# Fitting a minibinder to a Crp/Fnr family regulator

How can a small protein cover a patch of oily and aromatic side chains while also satisfying the polar groups and strand backbone beside it? That is the problem at this site on a Crp/Fnr family transcriptional regulator from Bacillota.

Target sequence: MHTSGKESADMNISFLFKDDFLTHYDLFSKHCPPPLSLPKGSIICKKGISSKWMYYLNEGTLKVYSDNYTGYERIIAYLKRNSIFGLDCFHPEMSSIVTIEAVTDVWVMPFTSGTLRIMMAENSDFAFDLVAYYCKVMRQLCSDAENLSINDATIRLVNFLFLYINGNDSGIDTIDMTQQELASAINCSRSCISRICARLKNDGIIKINGKGLSVSDKRKLEELCRF

Starting binder, 78 residues: GPLTPNQQAKKNVEQILDMLKEFDVITVELSLINPDTGELVTVLVKFTREDDRISVEGLTAEDFAAIGIDLDFDIDDD

All structures and effects on binding here come from computation, not experiment. Each mutant is made from the best binder so far, the current lead, and compared with it.

## I26Q

Problem: Binder Ile26, in the first strand, rests against target Leu36. Does I26Q leave predicted binding intact?

Solution: No, it impairs it severely, and no reliable complex emerges. A polar amide is probably a poor partner for leucine.

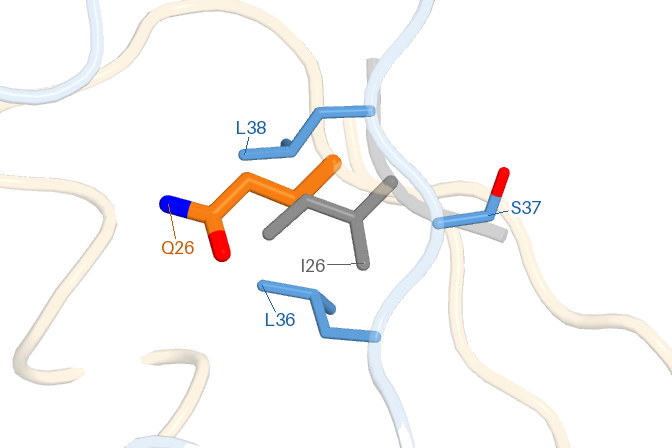
I26Q beside target Leu36, Ser37 and Leu38, with the old side chain gray, the new one orange and target residues blue. Only one of the repeated predictions is pictured each time, with dashes for its possible hydrogen bonds; the discussion ignores those that don't recur across predictions.

## V25I and T27L

Problem: In that strand, Val25 touches target Pro39, and Thr27 shares a backbone hydrogen bond with target Ser37. If only predicted improvements are worth keeping, does V25I with T27L qualify?

Solution: It doesn't; predicted binding plummets, with no credible pose. Extra bulk may disturb the strand pairing, but the two mutations cannot be separated.

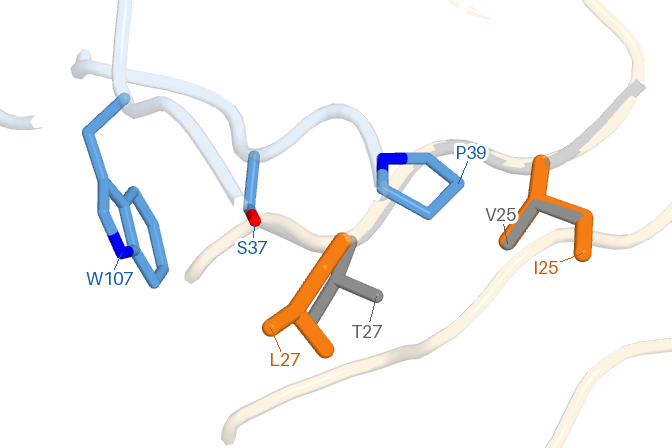
V25I and T27L, laid onto the earlier pose, near target Ser37, Pro39 and Trp107.

## N12F, I26V and E29D

Problem: Binder Asn12, in the first helix, contacts target Pro34. Strand residue Ile26 meets target Leu36, while Glu29 grazes target Pro34 and Pro35. Do N12F, I26V and E29D together raise, lower or preserve predicted binding?

Solution: They lower it sharply. Without a dependable pose, the cause is unclear.

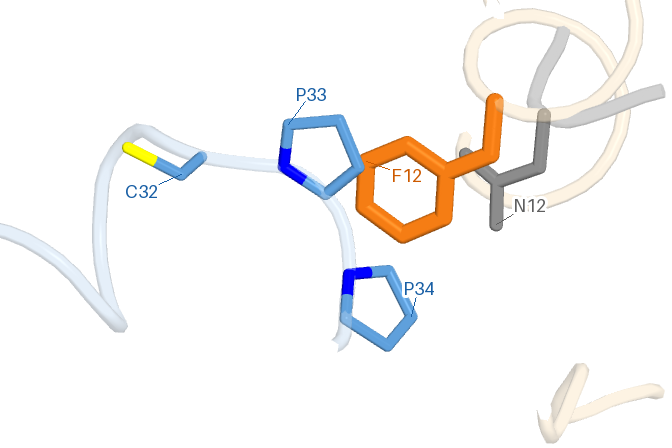
N12F beside target Cys32, Pro33 and Pro34.

## N12D, M19P and N34D

Problem: On the helix, Asn12 touches target Pro34, and Met19 lies against target Leu36, Trp53, Tyr55 and Pro110. Binder Asn34 has no lasting contact. Would N12D, M19P and N34D disrupt predicted binding?

Solution: No, it looks about the same, and the lead stays. Asp12 keeps its contact, while Pro19 retains only target Trp53 and Pro110. Proline usually strains a helix, but new contacts, including binder Ile16 with target Pro34 and Leu36, may compensate.

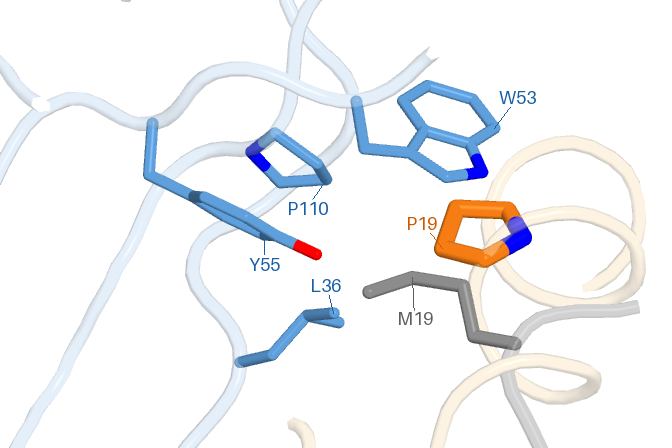
M19P among target Leu36, Trp53, Tyr55 and Pro110.

## T27I

Problem: Binder Thr27 pairs with target Ser37 through the backbone. Is T27I predicted to bind more strongly or more weakly than the current lead?

Solution: Far more weakly, with no trustworthy pose. Isoleucine has the same backbone groups, so that bond alone cannot explain the loss. Threonine's small size or hydroxyl may matter.

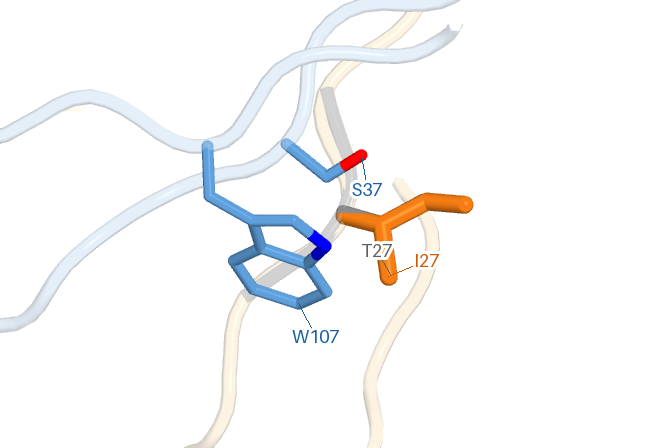
T27I, laid onto the earlier pose, near target Ser37 and Trp107.

## V28L

Problem: Binder strand residue Val28 leans on target Leu36. Does V28L leave predicted binding intact?

Solution: No, it impairs it, although Leu28 still touches target Leu36. Valine's compact, beta-branched shape may suit the strand better.

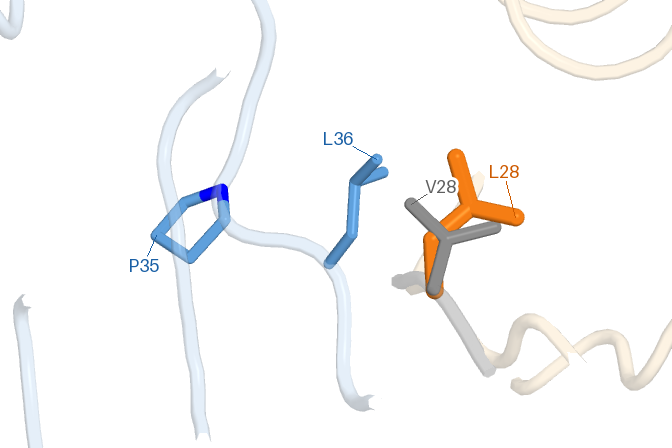
V28L beside target Pro35 and Leu36.

## F23V, T27D and V28S

Problem: Binder Phe23, in the loop after the helix, covers target Leu38 and Ile44. Thr27 and Val28 meet target Ser37 and Leu36, respectively. Does F23V with T27D and V28S qualify as a predicted improvement?

Solution: It doesn't; predicted binding collapses, leaving no convincing pose. Lost hydrophobic surface and the replacement of Thr27 are both plausible causes.

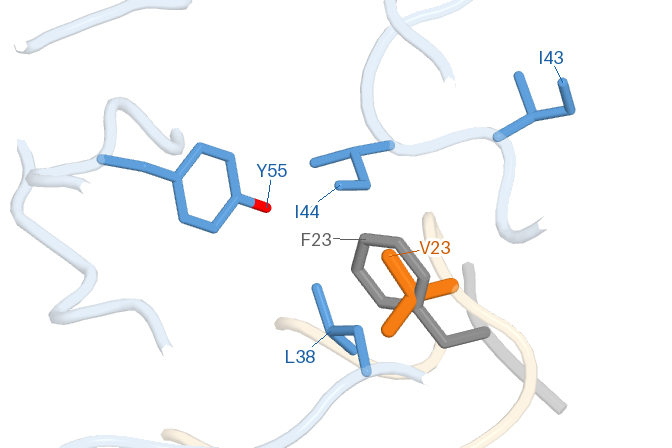
F23V among target Leu38, Ile43, Ile44 and Tyr55.

## F23L

Problem: Consider F23L, which replaces the ring resting on target Leu38 and Ile44. Does it raise, lower or preserve predicted binding?

Solution: It raises it, and this mutant becomes the lead. Leu23 keeps both contacts. Binder Ile16 now reaches target Leu36 and binder Asp18 hydrogen-bonds to target Trp53, though Asn12 leaves target Pro34. Leucine may let the helix settle more favorably here.

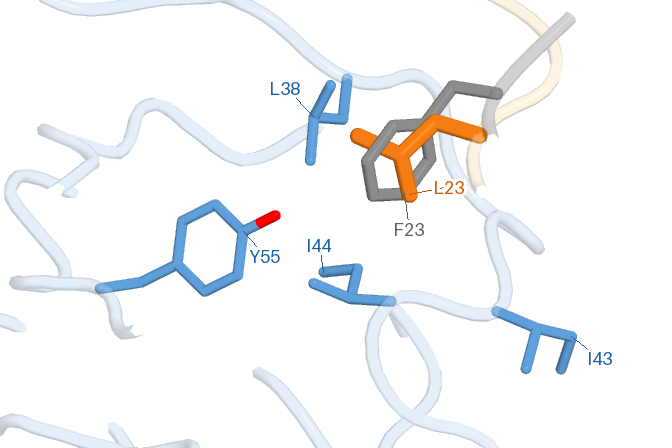
F23L among target Leu38, Ile43, Ile44 and Tyr55.

## T27I alongside Leu23

Problem: In the current lead, Thr27 still pairs with target Ser37. Would T27I disrupt predicted binding in this setting?

Solution: Yes, drastically, and again no reliable pose appears. Whatever threonine supplies, Leu23 does not seem to replace it.

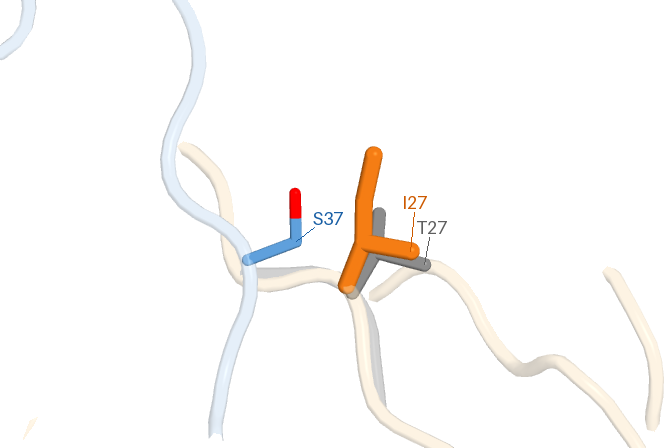
T27I, laid onto the earlier pose, beside target Ser37.

## Q15V and E22Q

Problem: On the helix, Gln15 touches target Trp53, and Glu22 hydrogen-bonds to target Ser51. Is the mutant with Q15V and E22Q a stronger or weaker predicted binder than the current lead?

Solution: Stronger, so both mutations carry forward. Val15 contacts target Pro33 as well as Trp53, and Gln22 hydrogen-bonds to the backbone of target Ser50. Valine offers the rings a nonpolar surface, and glutamine can donate hydrogen bonds where glutamate normally only accepts them. Either could account for the gain.

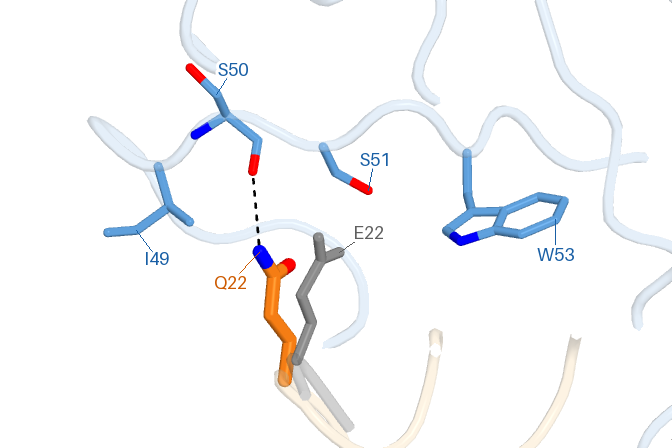
E22Q near target Ile49, Ser50, Ser51 and Trp53.

## M19L, L44R and V45T

Problem: Binder Met19 touches target Leu36, Trp53, Tyr55 and Pro110. Binder Leu44 and Val45, in the second strand, make no persistent target contact. Do M19L, L44R and V45T leave predicted binding intact?

Solution: Yes, and they improve it, so all three enter the lead. Leu19 gives up target Leu36 but keeps the other partners, and binder Asn12 gains target Pro33. Leucine may fit those rings more snugly, although Arg44 and Thr45 could help indirectly.

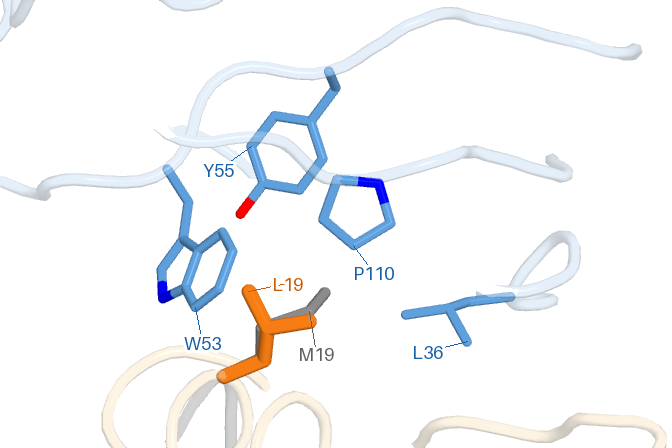
M19L among target Leu36, Trp53, Tyr55 and Pro110.

## V15F and L19M

Problem: Binder Val15 sits against target Pro33 and Trp53, and binder Leu19 against target Trp53, Tyr55 and Pro110. Does V15F with L19M qualify as a predicted improvement?

Solution: It doesn't; predicted binding falls. Phe15 keeps valine's partners, Met19 trades target Tyr55 for Leu36, and Asn12 loses target Pro33. The bulkier pair may sit less well around the tryptophan.

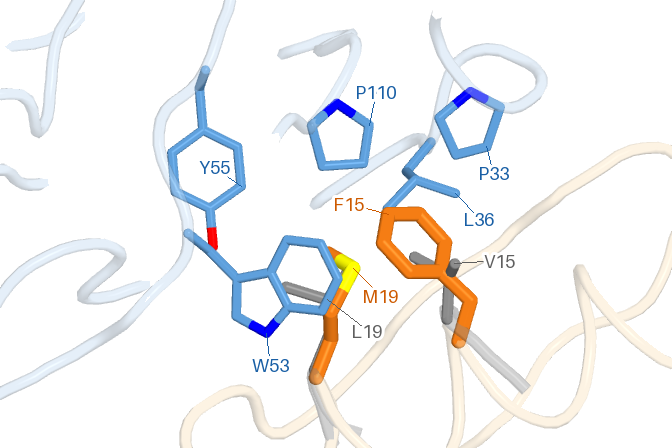
V15F and L19M near target Pro33, Leu36, Trp53, Tyr55 and Pro110.

## N12D and L23F

Problem: In the current lead, Asn12 touches target Pro33, and Leu23 touches target Leu38. Do N12D and L23F raise, lower or preserve predicted binding?

Solution: They roughly preserve it, and the lead stays. Asp12 adds target Pro34, and Phe23 adds target Ile44. Binder Gln22 swaps its bonds to target Ser50 and Ser51 for one to the target's Ile44 backbone, while Ile26 loses target Leu38. Gains and losses may cancel.

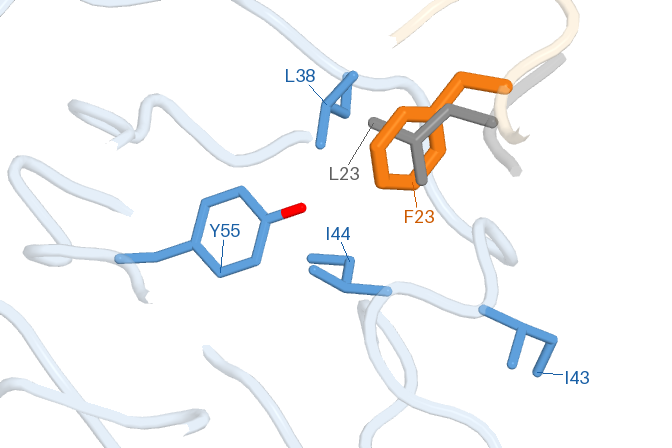
L23F among target Leu38, Ile43, Ile44 and Tyr55.

## L23M, V25P and I26V

Problem: Binder Leu23 contacts target Leu38, Val25 contacts target Pro39, and Ile26 spans target Leu36 and Leu38. Would L23M, V25P and I26V disrupt predicted binding?

Solution: Yes, badly. Those contacts persist, and Met23 adds target Ile44 and Tyr55, though Gln22 bonds to target Tyr55 instead of Ser50. The contacts explain little; proline may distort the strand, or Val26 may fill less space.

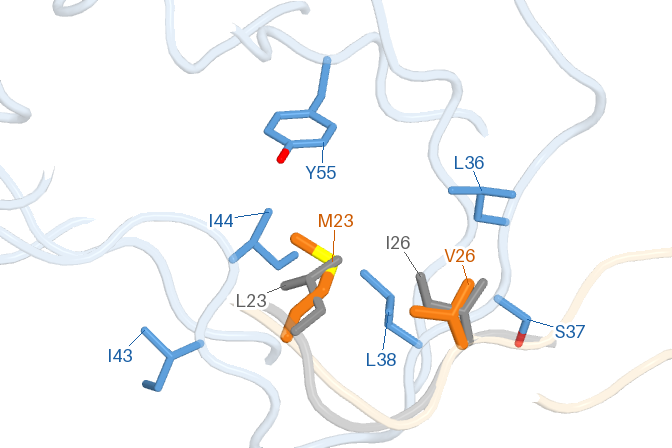
L23M and I26V near target Leu36, Leu38, Ile44 and Tyr55.

## V15F, L19M and R44E

Problem: Binder Val15 and Leu19 share target Trp53, while binder Arg44 has no regular target partner. Is the mutant with V15F, L19M and R44E predicted to bind more strongly or more weakly than the current lead?

Solution: More weakly. Phe15 keeps its contacts, Met19 again exchanges target Tyr55 for Leu36, and Glu44 gains no partner. The helix pair also falls short without the charge reversal, making it the likelier cause.

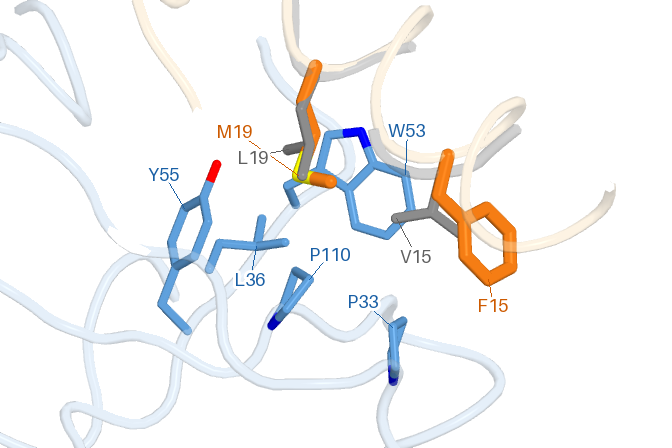
V15F and L19M near target Pro33, Leu36, Trp53, Tyr55 and Pro110.

## V15A, Q22N and L23A

Problem: Binder Val15 meets target Pro33 and Trp53, Gln22 bonds to target Ser50 and Ser51, and Leu23 meets target Leu38. Do V15A, Q22N and L23A leave predicted binding intact?

Solution: No, they impair it greatly, and the binder shifts. Ala15 touches target Trp53 and Pro110, Asn22 moves to target Ile43 and Lys46, and Ala23 has no stable contact. Binder Asp18 loses its salt bridge to target Lys52. The shorter side chains probably cannot hold the original pose.

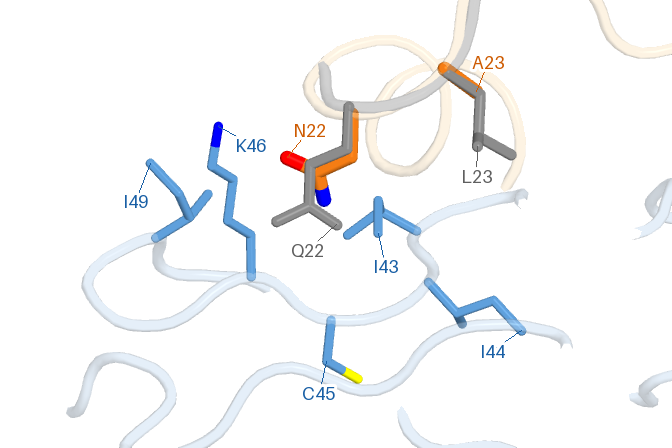
Q22N and L23A near target Ile43, Ile44 and Lys46, with the old binder laid onto the new pose.

## L23F and E29D

Problem: Binder Leu23 rests on target Leu38, and Glu29 brushes target Pro34. Does L23F with E29D qualify as a predicted improvement?

Solution: It doesn't; predicted binding is about level. Asp29 remains peripheral. Phe23 adds target Ile44, but Gln22 again abandons the target serines and Ile26 loses target Leu38, suggesting another even trade.

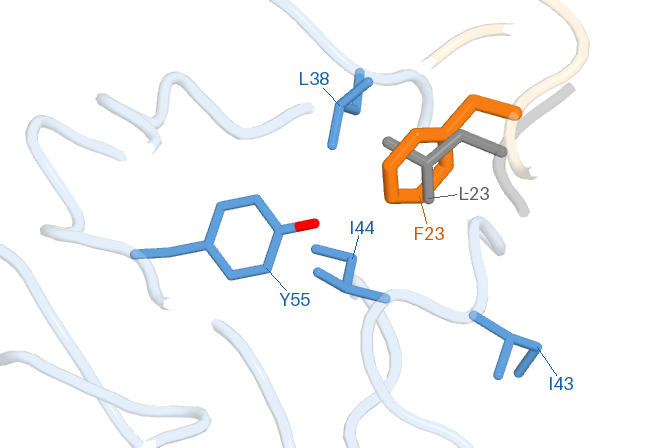
L23F among target Leu38, Ile43, Ile44 and Tyr55.

## What this target wants

The best design carries Q15V, M19L, E22Q, F23L, L44R and V45T. It has a confidently modelled interface and is predicted to bind far better than the start.

Final binder: GPLTPNQQAKKNVEVILDLLKQLDVITVELSLINPDTGELVTVRTKFTREDDRISVEGLTAEDFAAIGIDLDFDIDDD

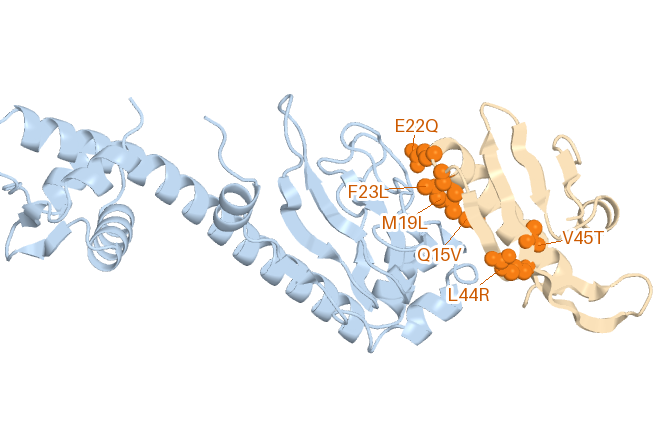
The final complex, with the target pale blue, the binder pale orange and side chains that differ from the start as orange spheres.

On the helix, the predictions favor medium-sized nonpolar side chains: Val15 and Leu19 around target Trp53, and Ile16 against target Leu36. Polar partners complete this face, with Asp18 engaging target Lys52 and Trp53, and Gln22 bonding to target Ser50 and Ser51. Loop position 23 favors leucine against target Leu38, although phenylalanine performs comparably in later combinations.

On the strand, the predictions favor keeping Val25, Ile26, Thr27 and Val28, which cover target Pro39, Leu38 and Leu36 and pair with the target's Ser37 backbone. Every mutant that alters this stretch fares worse. The predictions argue against glutamine at binder position 26, isoleucine at 27, leucine at 28, Phe15 combined with Met19, and shortening positions 15, 22 and 23 together.